The starting design was a helical minibinder of 91 residues, set against a hemerythrin-like domain-containing protein from Pseudomonadota.

Target sequence: MQEIYPPMKEQEIFSWNDGFKLGYSPMDKTHEEFVEIVNTMLTCSDSKLAQHLDSFVAHAEDHFSQELCWMKETDFPNTACHAEQHDAVMHSVREVREHLRTGGDPEAARRLAAALAEWFPGHADYLDAALAQWMVKKRVGAVPIVLRRNLGFREDKRD

Starting binder: MSLREYLEEKLKNMSRKEQVEFLLEFFNKYFGLSLGERVELRLMLANMLENVSSKMSDKRKERYNKSMERMSPPAREVFQIFFNVLKELKS

Folding the sequences together gives this model.
């Protein structure tokens, strides 16, 4: 058998740390949750993978929708690049979820979790950092009302 | 027609999403991939498209090089052809 694609990577510890912080608190919070769910998928038993993949799907849908909302409401110039990366993730996640639903080998989900752990730091350091800096600039520099709506300031007003 | 020319002709008329899926299926046809390998490659190709279209920081270069080191020599050669073609299309 020819070995053509890299073997499954020996899994390094993937856990939240200060190196992931981008400086925009709503994004840092959702990124911490992202890291936690992916780590659970890396470490849980095979029998729990389908359950945790469902949790990941729900989180990722919320997370990517929130970022898309921020990008659209502030006219962020690189929205398409972000969305395309998010689409690649969601495409893979849906394929693996269907694979598990039909009784497929859980190794695909374990490999997905490892791929997400490899992908996320690069995506965060480049694309999300640019968005985080943009959102901070919008909060400080120019448009408090739009920025307040994007941060969910509705609860900040005591009514 | 050379492989490079073939890929240039196909990829130049595609969106980035279409380019990722096309290159994934080209690689899969060439090497044969499990579902787990396909999901990993899809994310690597999405990152490659972004790396081609922007300046790479030292951190991104290091991550890219580590990913390439994990590939077999034949797979790495094909991945490098993809990168070079995409880079030409960007210019």
């Amino acid at each position: 058998m020819q070995e053509i694609y890299p073997p499954m990577k020996e899994q390094e510890i993937f856990s939240w740390n200060d190196g992931f912080k981008l400086g925009y608190s709503p994004m840092d919070k959702t990124h911490e949750e992202f890291v936690e769910i992916v780590n659970t998928m890396l470490t849980c038993s095979d029998s729990k993978l389908a359950q945790h993949l469902d949790s990941f799907v729900a989180h990722a849908e919320d997370h990517f929708s929130q970022e898309l909302c921020w990008m659209k409401e502030t006219d962020f110039p690189n929205t398409a690049c972000h969305a395309e990366q998010h689409d690649a993730v969601m495409h893979s996640v849906r394929e693996v979820r269907e694979h598990l639903r039909t009784g497929g080998d859980p190794e695909a989900a374990r490999r997905l979790a490892a791929a997400l752990a490899e992908w996320f730091p690069g995506h965060a350091d480049y694309l999300d950092a640019a968005l985080a800096q943009w959102m901070v600039k919008k909060r400080v520099g120019a448009v408090p009302i739009v920025l307040r709506r994007n941060l969910g300031f509705r609860e900040d007003k005591r009514d | 027609m050379s492989l490079r020319e073939y890929l240039e002709e196909k990829l130049k008329n595609m969106s980035r999403k279409e380019q990722v899926e096309f290159l994934l299926e080209f690689f899969n046809k060439y090497f044969g991939l499990s579902l787990g390998e396909r999901v990993e490659l899809r994310l690597m190709l999405a990152n490659m498209l972004e790396n081609v279209s922007s300046k790479m920081s030292d951190k991104r270069k290091e991550r890219y090089n580590k990913s390439m080191e994990r590939m077999s020599p034949p797979a790495r050669e094909v991945f490098q052809i993809f990168f070079n073609v995409l880079k030409e299309l960007k210019s």

The binder's third helix lay across a helical face of the target. Along it, binder L35, V39 and L43 covered a largely nonpolar strip that included target V96, L112, L116 and W119, while binder E40 and R42 formed salt bridges with target R111 and E95. Flanking helices reached target E84, H91 and Y126, and several side chains leaned on I4 and Y5 in the target's N-terminal loop. All structures and effects here come from computer prediction, and real binding may differ.

Round 1 combined L35R and L41I. L35 had nestled against target E95, V96, H99 and A108, while L41 only grazed Y5. The variant was predicted to bind far worse and was dropped. It could not be placed reliably on the target. A charged arginine may fit poorly on that partly nonpolar patch, though L41I could share the blame.

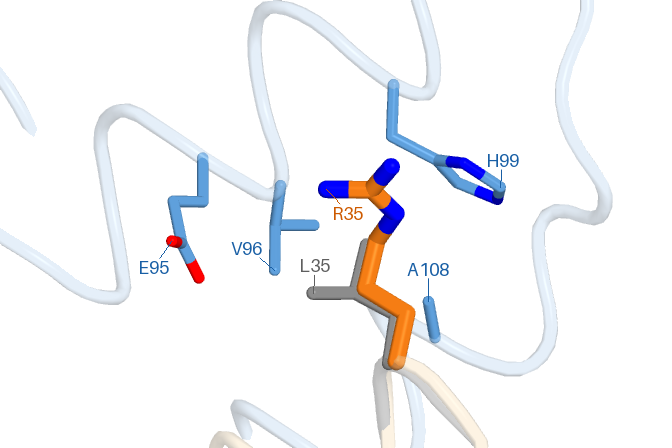
L35R near target E95, V96, H99 and A108, with the old side chain gray, the new one orange and target residues blue. The close-ups each come from a single predicted structure, whose polar contacts are dashed; the discussion ignores those that don't recur across predictions.

In round 2, R38I replaced an arginine at the fringe of target E95. The prediction showed no real difference, and R38 stayed. Isoleucine also just brushed E95, suggesting that this position contributed little in the starting design.

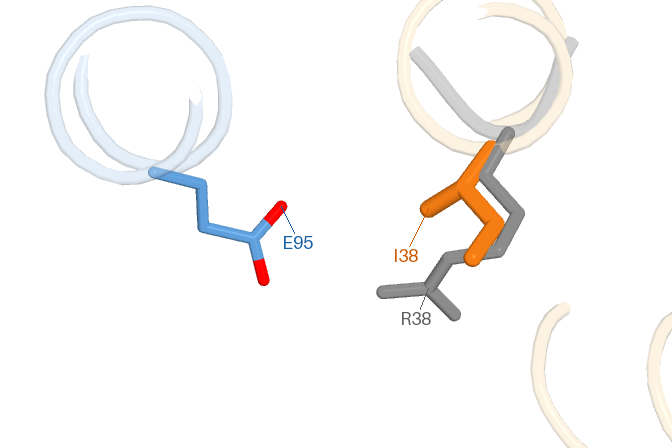
R38I beside target E95.

Round 3 tried K17S in the second helix, where the lysine had made slight contact with target D87. This came out ahead in the prediction and became the best design so far. Serine lightly touched E84 and D87. Elsewhere, binder R70 gained a hydrogen bond to target Y5, while binder R16 lost its salt bridge to E84. The shorter side chain may have let the binder settle differently, but the local contacts gave no clear explanation.

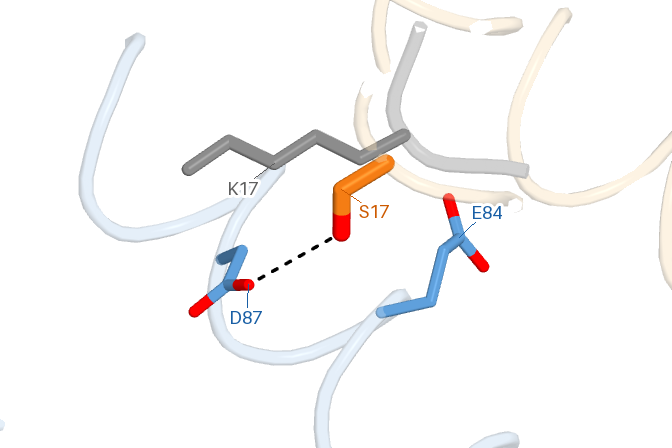
K17S with target E84 and D87.

G32W, L35H and A46L came together in round 4. G32 had been at the edge of target M1, L35 sat on the patch around V96, and A46 had a backbone hydrogen bond with Q85. The set was expected to hurt greatly and was discarded. No dependable bound arrangement emerged. Added bulk at 32 or 46 may have caused crowding, or histidine may have been too polar at 35.

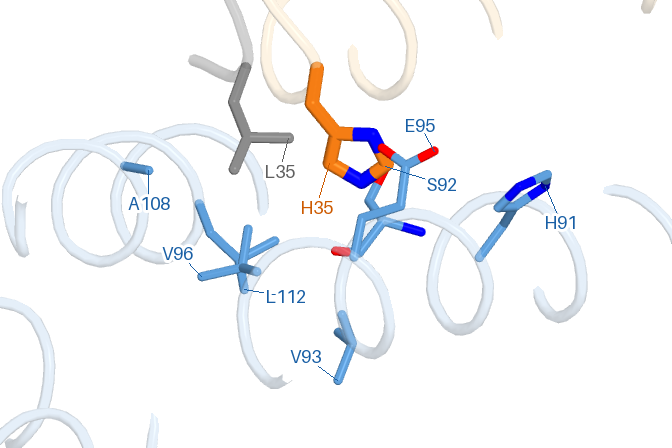
L35H among target residues including E95, V96, A108 and L112.

Round 5 made L33F, E37Q and R63H. L33 had rested on target I4. E37 lay against the like-charged E3 and hydrogen-bonded to the backbone of I4 and Y5, while R63 skimmed E118, P121 and G122. Predicted binding was about the same, so none was kept. The binder shifted: Q37 met M1, H63 hydrogen-bonded to E118, and F33 hardly reached I4. Binder F27 and F31 also left I4, so gains and losses may have cancelled.

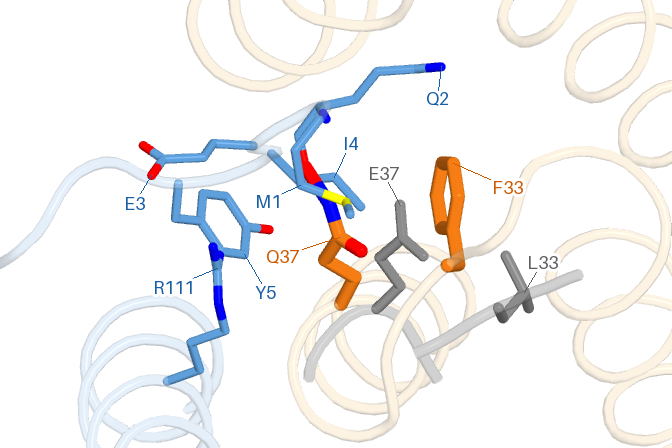
E37Q and L33F near target M1 through Y5 and R111.

Round 6 brought L35H, G36W and R70Y. L35 occupied its usual patch and G36 just reached target R111. R70 lay on Y5 and M8, hydrogen-bonding to Y5 and the P6 backbone, though close to the positive R111. This variant fell far behind in the prediction and was set aside. Its position on the target was uncertain. Histidine at 35 was again a suspect, as was fitting a tryptophan where only glycine had been.

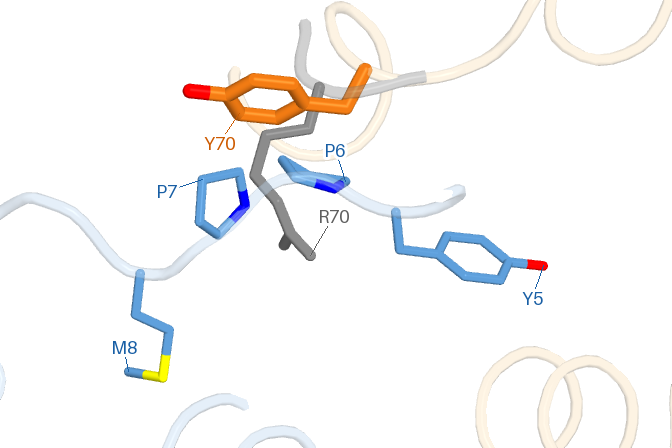
R70Y alongside target Y5, P6, P7 and M8.

The changes in round 7 were R42Q, M71F and S72F. R42 had lain against target A88 and H91, with a hydrogen bond to S92 and a salt bridge to E95. M71 touched Y5, and S72 paired with I4 backbone to backbone. The design was predicted to bind much worse and went no further. There was no trustworthy complex to inspect. Glutamine cannot form the salt bridge, and the phenylalanines may have crowded the target's loop, but these causes could not be separated.

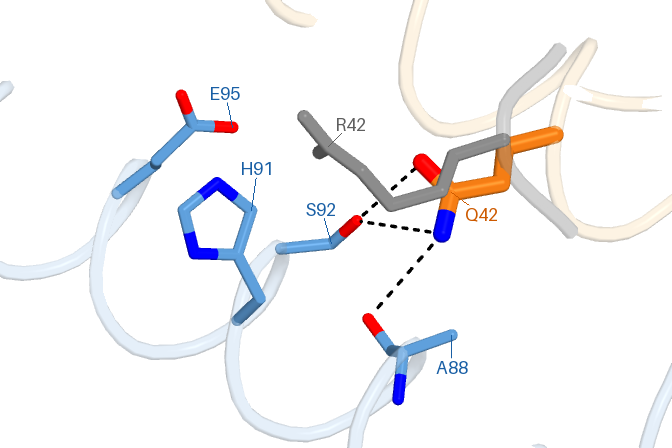
R42Q with target A88, H91, S92 and E95.

Round 8 paired L35V, on the V96 patch, with V39A, where valine had contacted target S92 and L112. The pair was expected to help and joined K17S in the best design so far. V35 retained V96 and H99, while A39 sat against S92 and formed a backbone hydrogen bond with it. Smaller nonpolar side chains plausibly let the helix lie closer, although neither change was tested alone.

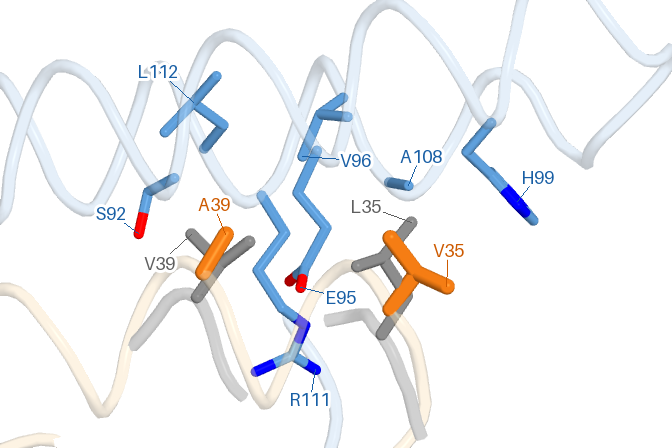
L35V and V39A facing target residues including S92, V96, H99 and L112.

Round 9 introduced R16G, E50M and R70E. R16 had leaned on target E84, E50 on Q85, Y126 and L127, and R70 on Y5. The result was predicted to bind better, and all three were carried forward. G16 made a backbone hydrogen bond to E84, M50 lay against Q85 and L127, and E70 only skirted I4, Y5 and P6. Binder S17 now rested on D87, and V35 reached E95 and A108. Methionine probably suited L127 better than a charged glutamate did, but the credit belonged to the group.

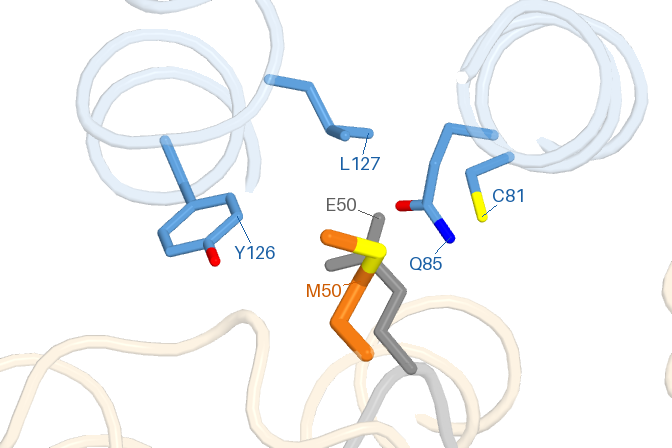
E50M amid target C81, Q85, Y126 and L127.

In round 10, S54H enlarged a loop residue that had faint contact with target Y126. It came out behind in the prediction, so serine remained. Histidine lay against Y126 and hydrogen-bonded to it, but binder M50 lost Q85 and binder K55 lost C81. The new contact may have come at its neighbours' expense.

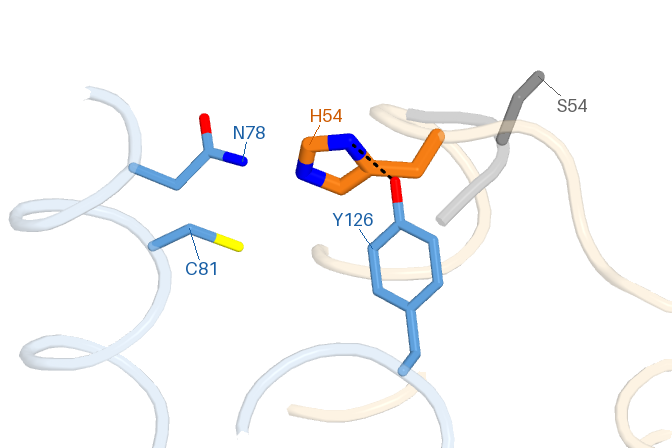
S54H near target N78, C81 and Y126.

Round 11 grouped E37Q, M56V and K66R. E37 had been near the negative target E3, M56 had grazed Y126, and K66 had no lasting contact. Together they were expected to hurt, and none was adopted. Q37 moved against R111, while V56 and R66 stayed clear of the target. Binder K55 lost C81 and Y126, perhaps because the adjacent valine altered the loop. Removing the like-charge pairing did not carry the set.

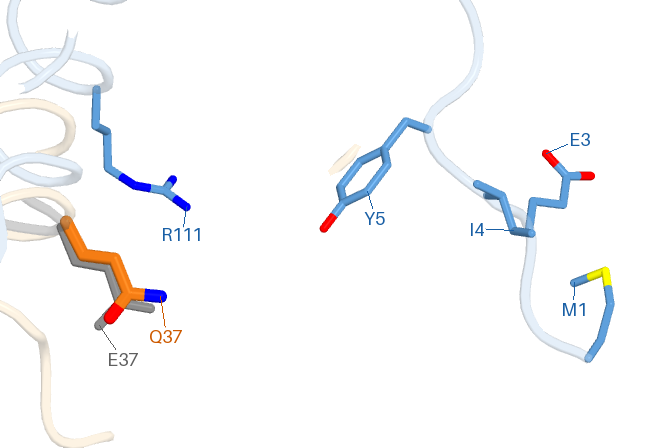
E37Q with target M1, E3, I4, Y5 and R111.

L45I and S67V made up round 12. L45 had no consistent target contact, and S67 lightly met Y5 and E118. The variant was predicted to bind worse and was rejected. Neither new side chain engaged the target, and binder V35, M50 and K55 each lost contact area. Isoleucine and valine branch near the backbone and favor helices less than leucine does, so the effect may have been indirect.

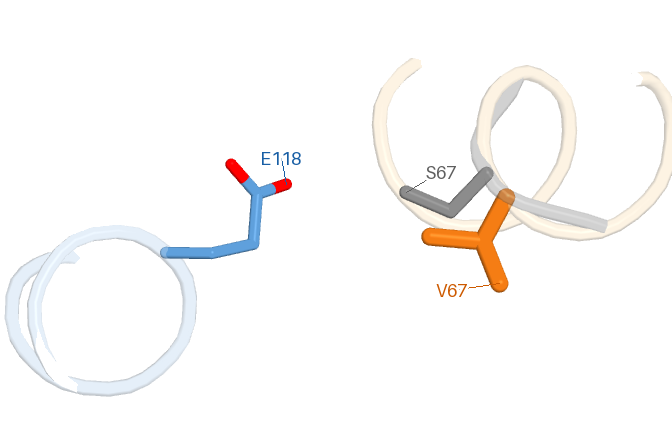
S67V beside target E118.

Round 13 tested V35M and M50K. V35 had covered target E95, V96, H99 and A108, and M50 had touched Q85 and L127. In the prediction this pair came out behind, leaving V35 and M50 in place. M35 no longer met V96, and K50 traded Q85 for Y126. A longer chain at 35 may have fitted less snugly, or a charge beside L127 may have been unwelcome.

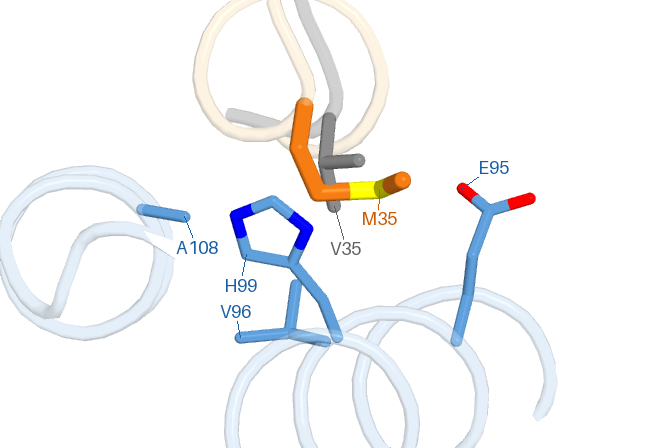
V35M against target E95, V96, H99 and A108.

In round 14, K29E reversed a charge that had no regular contact with the target. The change was expected to hurt and was not retained. Glutamate made no contact either, though binder M50 lost Q85 and binder K55 lost C81 and Y126. Similar losses had accompanied unrelated changes, so they did not explain this result.

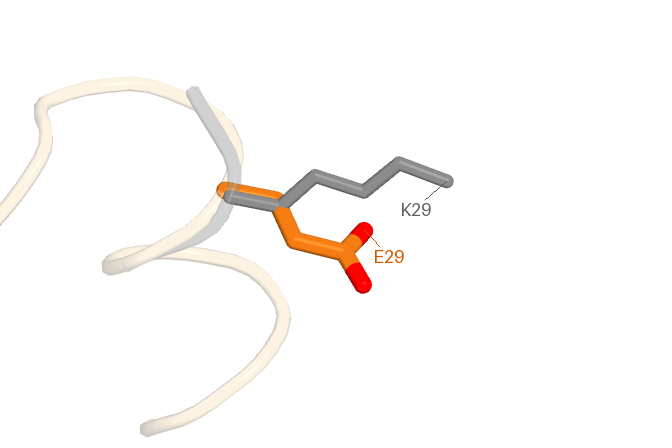
K29E, with no target residue close enough to be drawn.

Round 15 made E40F. The glutamate had lain against target Y5, R111 and A115 and formed a salt bridge with R111. Predicted binding was worse, and E40 was kept. Phenylalanine touched the same residues but could not pair with the arginine's charge, the likeliest reason for the decline.

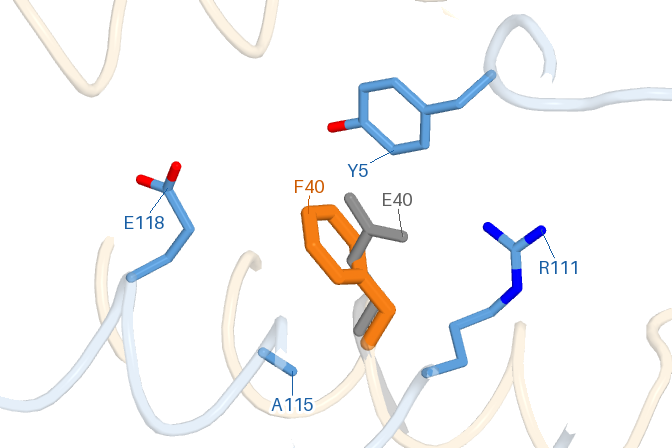
E40F among target Y5, R111, A115 and E118.

The best design overall was the one from round 9, carrying R16G, K17S, L35V, V39A, E50M and R70E. It was predicted to bind far better than the start, and its interface was modelled with confidence.

Final binder: MSLREYLEEKLKNMSGSEQVEFLLEFFNKYFGLSVGERAELRLMLANMLMNVSSKMSDKRKERYNKSMEEMSPPAREVFQIFFNVLKELKS

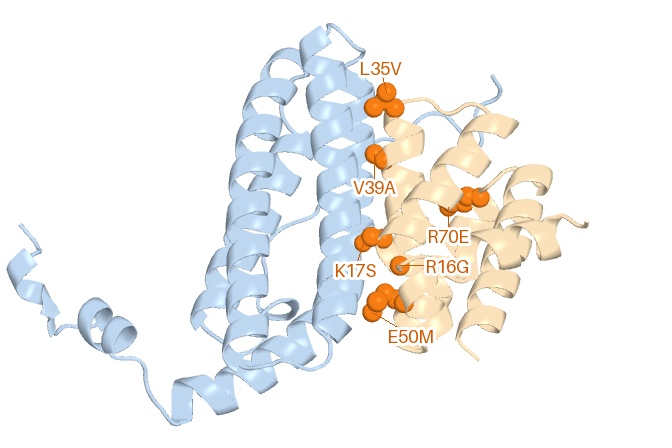
The whole final complex, with the target pale blue, the binder pale orange and side chains that differ from the start as orange spheres.

For this target, the predictions favored a close-fitting central helix with compact nonpolar side chains: binder V35 over target V96 and H99, and A39 by S92 and L112. Binder L43, never varied, filled the patch around target V89, L116 and W119. Charged partners flanked this strip, with binder E40 facing target R111 and binder R42 facing E95. Toward the edges, the favored design had small residues at binder 16 and 17 by target E84 and D87, an uncharged M50 by L127, and binder F27 and F31 on target I4.

The predictions argued against giving up the negative charge at binder 40, placing histidine at 54 or reversing the charge at 29. More tentatively, because these changes came in groups, they disfavored long or polar side chains at 35, a charge at 50, loss of the arginine at 42, and large rings at tight positions such as 36.